# Mutating a minibinder against an arsenate reductase family protein

Target, an arsenate reductase family protein: MALDFYWYPKCGTCRKAKKWLEDHGKEINGIHIAEQPPSKEKLKELYEKSGLELKKFFNTSGQKYRELGLKDKLQSMSEDEQLELLASDGMLIKRPITTDGSKVTVGFKEDQFKTYWL

Starting binder, 66 residues: GRAERFRRRFKRRFPMSFRDFIRENFEDEADLVRGARSDEELLQRIVDWLDESDLEDFFDEAEEFF

In silico complex, binder last:
Amino acid sequence: MALDFYWYPKCGTCRKAKKWLEDHGKEINGIHIAEQPPSKEKLKELYEKSGLELKKFFNTSGQKYRELGLKDKLQSMSEDEQLELLASDGMLIKRPITTDGSKVTVGFKEDQFKTYWL
Amino acid sequence: GRAERFRRRFKRRFPMSFRDFIRENFEDEADLVRGARSDEELLQRIVDWLDESDLEDFFDEAEEFF
């Protein structure tokens, strides 16, 4: 069964993760987060299934995150407001996001990918 | 401090200049490269911007390239 893979092709981390999955025989359904941004409802589902803090879904080193001053603002925002913000601009979303519908990973770490996807 | 720790980590792991590495692989961070006059200045900007856990994640991610 193919993994859903939310990515941005110009992101080096995304390209490494994609190659790693393909090299290990995984089929992926690539979803371009800037052209086909996930909905607020989809992001909520991914967040809830991930077991991660919602902050981990933000691209904290990214230009949009810095421009909006989110380093200083996130802790004063509700989860609903944070999900709405993530849905408003796919460039705010940490990527890649990989899921089989049950498990979710954010970012790329080889040891984590071995545990989750092999 | 923090920059010194990550400066040593950078020098051991990356075969190219840090600026070139960021420009080629971390497009969202490329605007920081345009404002930095050296690898050291770029590293300091990233260290100043990110809190400790985000900085660890950033460098962990960068190290996966090697």

The site on the target included the stretch from Tyr8 to Lys16, the loop from Asn59 to Gly62, and many basic side chains, among them Lys55, Lys56, Arg66, Lys71, Lys94, Arg95 and Lys109. Every structure and binding outcome here was computed, and none came from an assay. Each design was made from, and compared with, the best binder so far, called the template.

## 1. Position 28

The first design had glycine in place of Asp28, which had hydrogen-bonded to target Asn59, packed on Gly62 and formed a salt bridge with Arg95. With this mutation, engagement with the target was predicted to be impaired. The binder could not be placed reliably, perhaps because the carboxylate had anchored it.

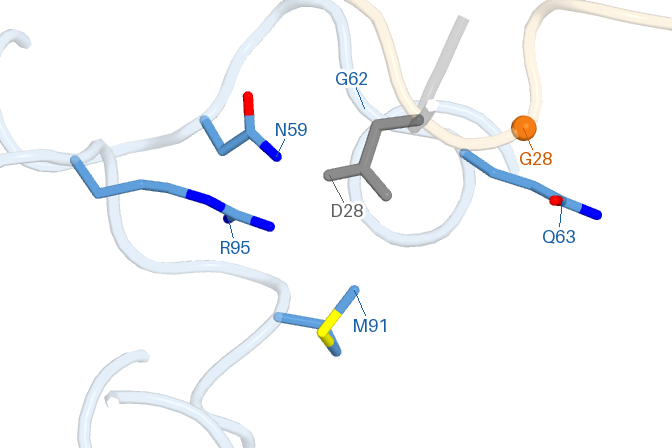
Glycine in place of Asp28 near target Asn59, Gly62 and Arg95, with the old side chain gray, the new residue orange and the target blue. Throughout, dashed lines are the polar contacts of just the one model drawn; some don't hold up in repeat predictions, and the text doesn't count them.

## 2. Position 27

Next came tryptophan in place of Glu27, which had rested against target Lys10. The mutation worsened predicted binding. No dependable pose emerged, so poor accommodation of the bulky indole was only a guess.

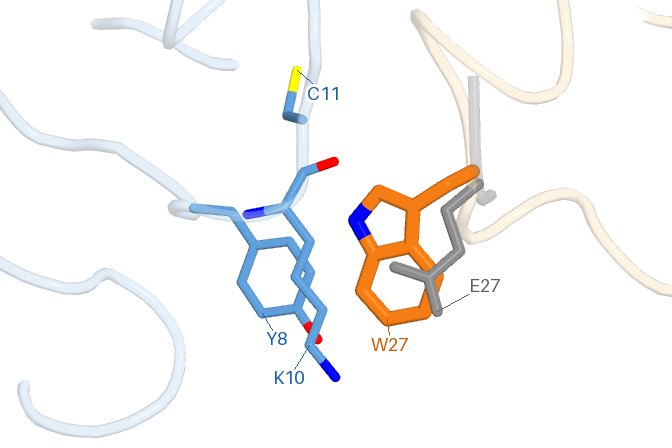
Tryptophan in place of Glu27, with target Tyr8, Lys10 and Cys11.

## 3. Position 28

Asparagine in place of Asp28 altered the partner of target Asn59, Gly62 and Arg95. Introduced into the binder, it compromised the computed affinity and left the pose uncertain. Asparagine keeps aspartate's size but is neutral, which suggested that the charge facing Arg95 mattered.

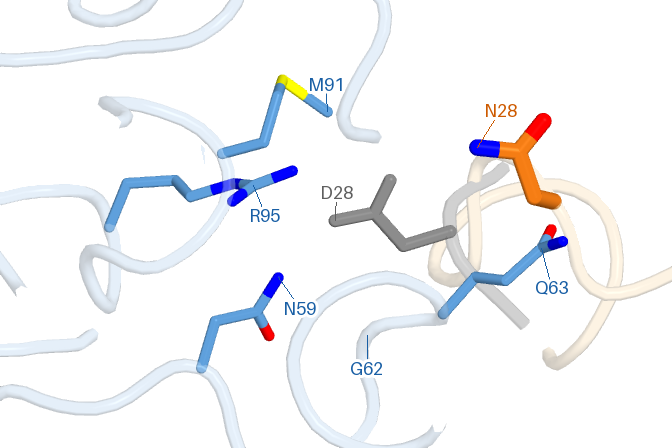
Asparagine in place of Asp28, with target Asn59, Gly62 and Arg95.

## 4. Position 29

This design had tyrosine in place of Glu29, a helix 3 residue that had packed on and hydrogen-bonded to target Ser61. The predicted result was a large gain, and the design became the template.

Tyr29 kept both interactions. Binder Glu24 and Asn25 gained hydrogen bonds to target Arg15, and Asn25 packed on Gly12, while Leu32, Leu50 and Phe65 each lost some packing. The benefit may have come from a shift in how the binder sat.

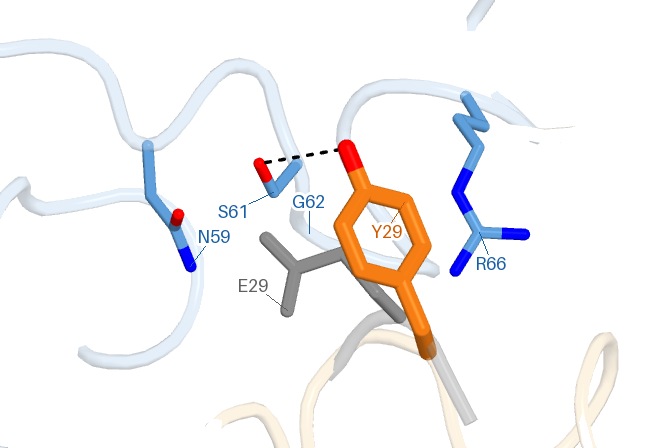
Tyrosine in place of Glu29, with target Ser61, Gly62 and Arg66.

## 5. Positions 48 and 50

Tyrosine went in place of Asp48, and glutamate in place of Leu50. Both old residues had grazed target Lys71, and Leu50 also Thr60. What the pair did was greatly reduce modelled binding.

Tyr48 made a backbone hydrogen bond with target Lys71, and Glu50 bonded to Thr60, but the recently gained helix 2 contacts with Arg15 and Gly12 disappeared. The new bonds apparently did not compensate.

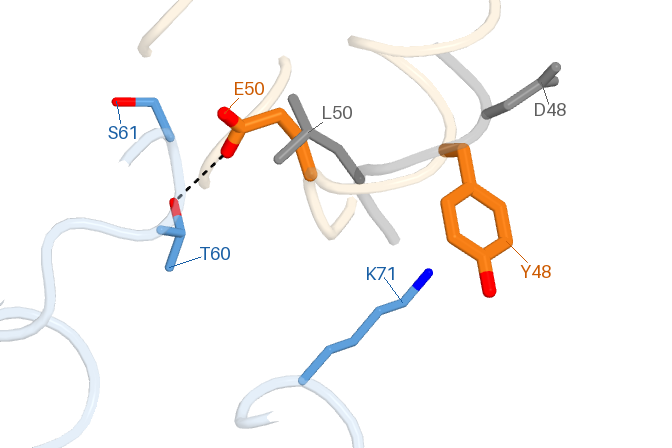
Tyrosine in place of Asp48 and glutamate in place of Leu50, with target Thr60, Ser61 and Lys71.

## 6. Positions 24 and 31

The mutations were aspartate in place of Glu24, which had made a backbone hydrogen bond with target Arg15, and tyrosine in place of Asp31, which had packed on target Gln63 and paired with Arg66. With both, engagement was expected to be severely impaired.

Asp24 kept its bond. Tyr31 packed on target Gln63 and Arg66 and hydrogen-bonded to the latter, but the salt bridge was gone, as was binder Tyr29's bond to target Ser61. The lost charge was a plausible cause, though it was not tested alone.

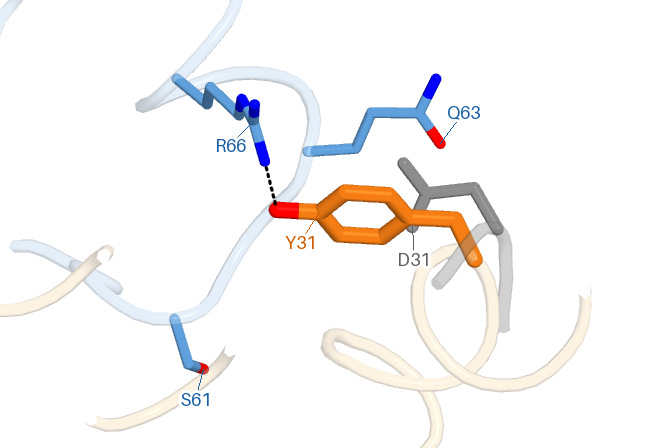
Tyrosine in place of Asp31, with target Ser61, Gln63 and Arg66.

## 7. Positions 27 and 52

This design carried proline in place of both Glu27, which had rested on target Lys10, and Glu52, which had no steady contact. The combination improved predicted binding and became the template.

Pro27 packed on target Tyr8, Lys10 and Cys11, while Pro52 stayed clear of the target. Both lay near the start of a helix, where proline's rigid ring is often welcome. Packing or stiffening could have helped, and neither mutation could be credited alone.

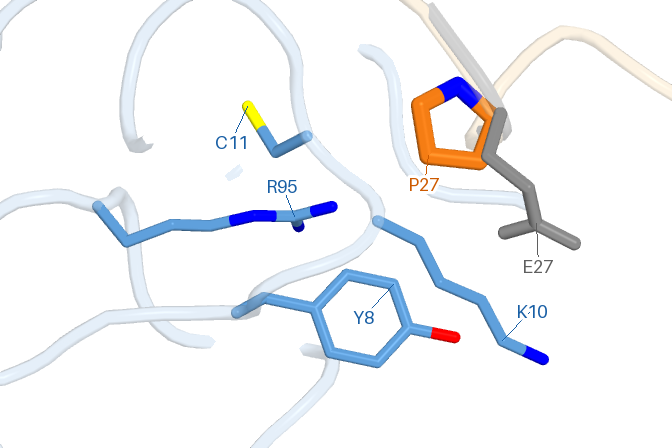
Proline in place of Glu27, with target Tyr8, Lys10 and Cys11.

## 8. Position 42

Alanine went in place of Leu42, a helix 4 residue with no lasting target contact. Once introduced, it severely compromised the computed affinity.

Ala42 made no contact either, yet binder Pro27 lost target Tyr8, and Tyr29 lost its bond to Ser61. The leucine may have supported the fold that positioned them.

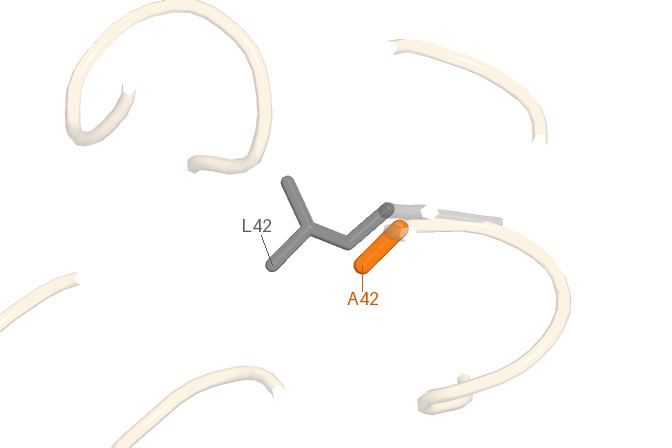
Alanine in place of Leu42, with no target residue close enough to draw.

## 9. Positions 27 and 51

Glycine in place of Pro27 was combined with tyrosine in place of Asp51. The proline had packed on target Tyr8, Lys10 and Cys11, and the aspartate had paired with Lys55. Predicted binding showed a large loss relative to the template.

The pose was unreliable. Added backbone flexibility, the missing charge or both could have been responsible.

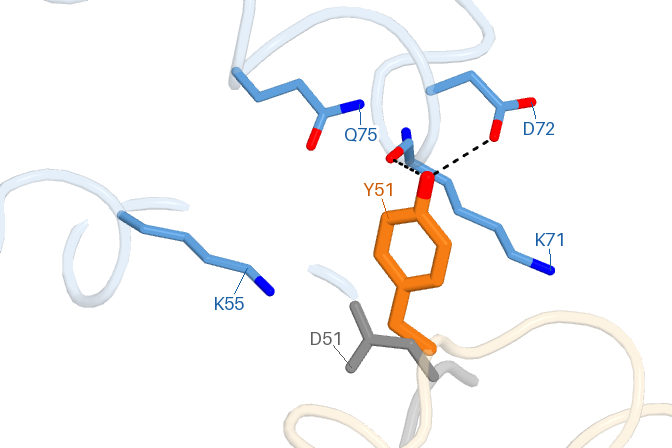
Tyrosine in place of Asp51, with target Lys55 and Lys71.

## 10. Position 1

Serine in place of Gly1 changed a terminal residue with no steady target contact. It left modelled binding about as it was, and the template was retained. Ser1 also made no contact, consistent with a tip uninvolved in binding.

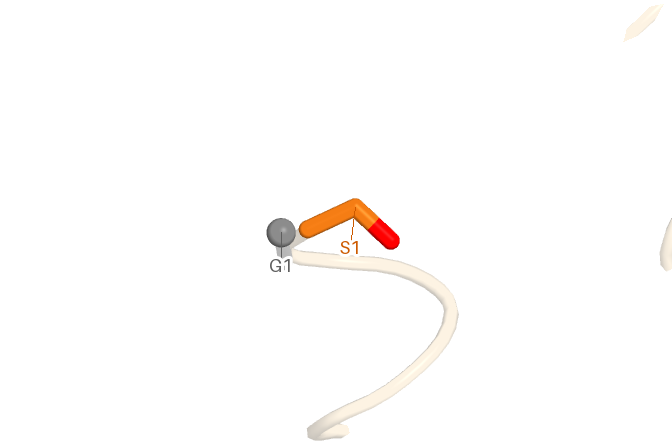
Serine in place of Gly1, with no target residue close enough to draw.

## 11. Positions 60 and 65

Helix 5 received isoleucine in place of Asp60, which had formed a salt bridge with target Lys109, and tyrosine in place of Phe65, which had packed on target Gly12 and Lys16. With these mutations, engagement was predicted to be greatly impaired.

Tyr65 kept the packing and added hydrogen bonds to the backbone of target Gly12 and Thr13. Ile60 made no steady contact, and binder Glu64 and Glu61 came away from target Lys109 and Thr13, respectively. Losing the grip on Lys109 may have outweighed the new bonds.

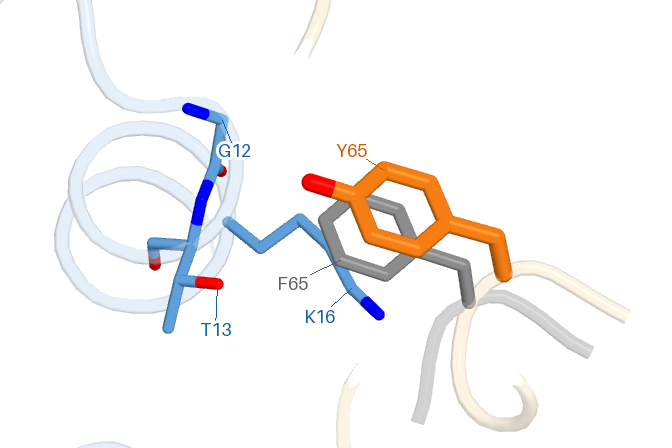
Tyrosine in place of Phe65, with target Gly12, Thr13 and Lys16.

## 12. Positions 29 and 57

Next came phenylalanine in place of Tyr29, the partner of target Ser61, and histidine in place of Asp57, which had paired with target Lys56. Together they sharply worsened predicted binding.

Phe29 still packed on target Ser61 but had no hydroxyl to bond with, and His57 only brushed Lys56. Binder Asp51 and Asp54 also lost their salt bridges to target Lys55. These polar losses probably contributed, in unknown shares.

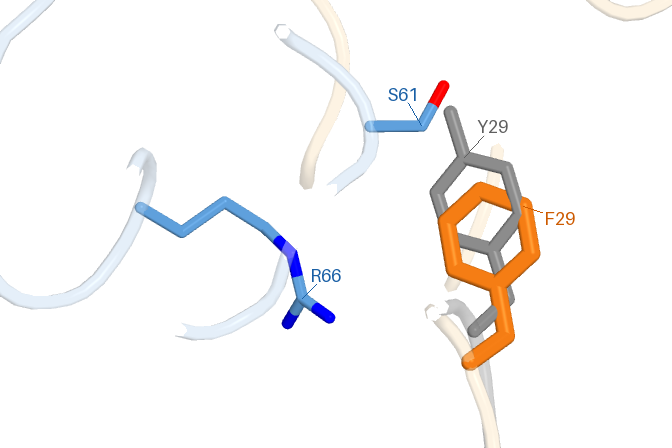
Phenylalanine in place of Tyr29, with target Ser61 and Arg66.

## 13. Positions 29 and 33

Glutamate in place of Tyr29 restored the starting residue opposite target Ser61, alongside alanine in place of Val33, which had no steady contact. The pair gave an improved computed affinity, and this became the template.

Glu29 kept the packing and hydrogen bond, and Ala33 stayed off the target. Binder Leu32 regained target Arg66 and Asp54 bonded to Thr60, though other contacts lapsed. Given design 4, the preference at position 29 seemed to depend on its surroundings, which now included Pro27 and Ala33.

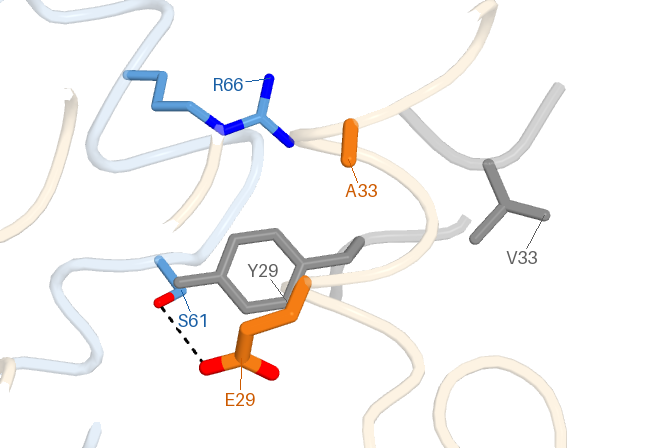
Glutamate in place of Tyr29 and alanine in place of Val33, with target Ser61 and Arg66.

## 14. Position 28

Threonine went in place of Asp28, which had contacted target Asn59, Ser61, Gly62 and Arg95. The predicted result was a large loss, with no trustworthy pose. Like glycine and asparagine, threonine cannot form a salt bridge, which again pointed to the charge.

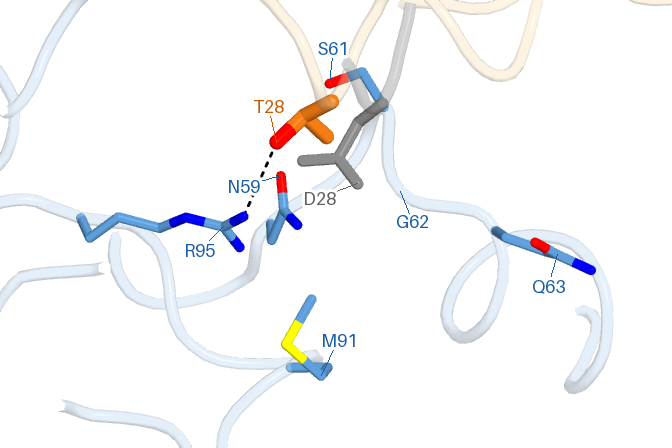
Threonine in place of Asp28, with target Asn59, Ser61, Gly62 and Arg95.

## 15. Positions 7, 14 and 56

This design had leucine in place of Arg7, methionine in place of Phe14 and aspartate in place of Glu56, all positions without steady target contact. What they did together was boost modelled binding, making this the template.

None of the new residues engaged the target, and binder Pro27 lost its packing on target Cys11. The contacts did not explain the gain.

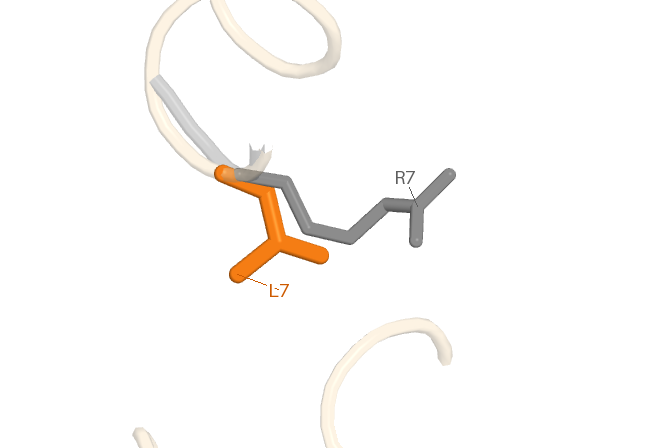
Leucine in place of Arg7, with no target residue close enough to draw.

## 16. Positions 24 and 25

Helix 2 received phenylalanine in place of Glu24 and glutamine in place of Asn25. Both old residues had hydrogen-bonded to target Arg15, and Asn25 had also packed on Gly12 and bonded to it backbone to backbone. Engagement was predicted to be severely impaired.

Phe24 just grazed target Lys10, and Gln25 kept only the packing on Gly12. The missing hydrogen bonds were a likely cause, along with weakened helix 5 contacts at target Lys56 and Thr60.

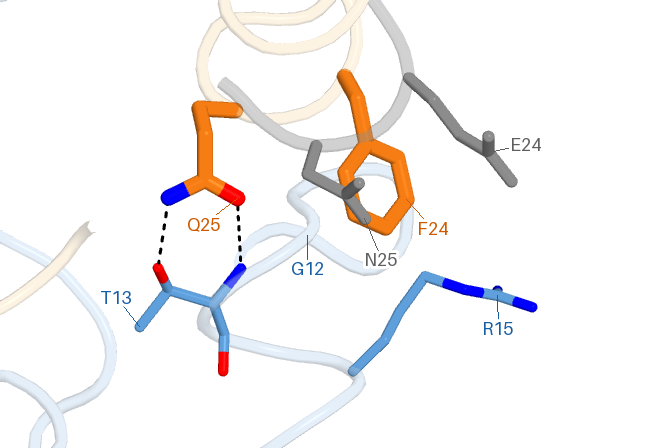
Phenylalanine in place of Glu24 and glutamine in place of Asn25, with target Gly12, Thr13 and Arg15.

## 17. Position 65

Glutamine in place of Phe65 changed the residue lying against target Gly12 and Lys16. It worsened predicted binding.

Gln65 made only glancing contact with target Gly12 and Thr13, and binder Glu64 stopped packing on Lys16. A flexible polar chain probably covered this surface less well than a flat ring.

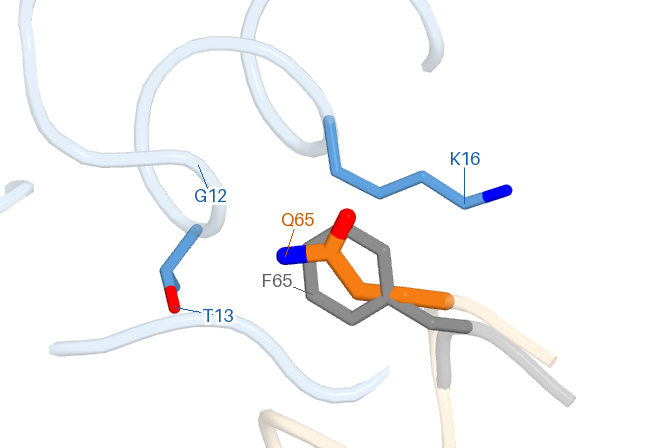
Glutamine in place of Phe65, with target Gly12, Thr13 and Lys16.

## What the predictions favored

Design 15 was the best overall: GRAERFLRRFKRRMPMSFRDFIRENFPDEADLARGARSDEELLQRIVDWLDPSDLDDFFDEAEEFF

It carried Leu7, Met14, Pro27, Ala33, Pro52 and Asp56. Its predicted binding was far better than that of the starting binder, and its interface was modelled with confidence.

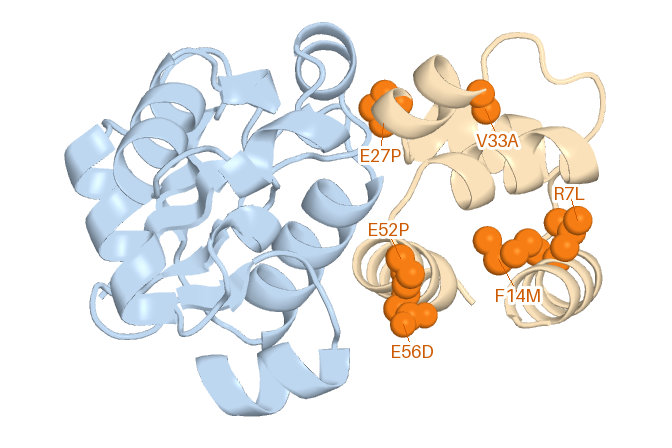
The final complex, with the target pale blue, the binder pale orange and side chains that differ from the start as orange spheres.

The predictions favored acidic side chains facing this basic site. The clearest case was binder Asp28, opposite target Asn59 and Arg95, where every replacement fared worse. Binder Asp31 paired with target Arg66, Asp51 with Lys55, Asp54 with Lys55 and Lys56, Asp57 with Lys56, Asp60 with Lys109, and Glu61 with Lys94. Removing the charge at 31, 51, 57 or 60 accompanied large predicted losses, though always alongside another mutation.

The better models also had binder Glu24 and Asn25 bonded to target Arg15, proline at 27 against Lys10, and glutamate or tyrosine at 29 bonded to Ser61. Phe65 supplied a ring against target Gly12 and Lys16, and Trp49, never varied, packed on target Tyr65, Arg66 and Lys71. The predictions argued against tryptophan at 27, glutamine at 65, giving up salt bridges for new hydrogen bonds, and trimming Leu42, which appeared to matter without touching the target.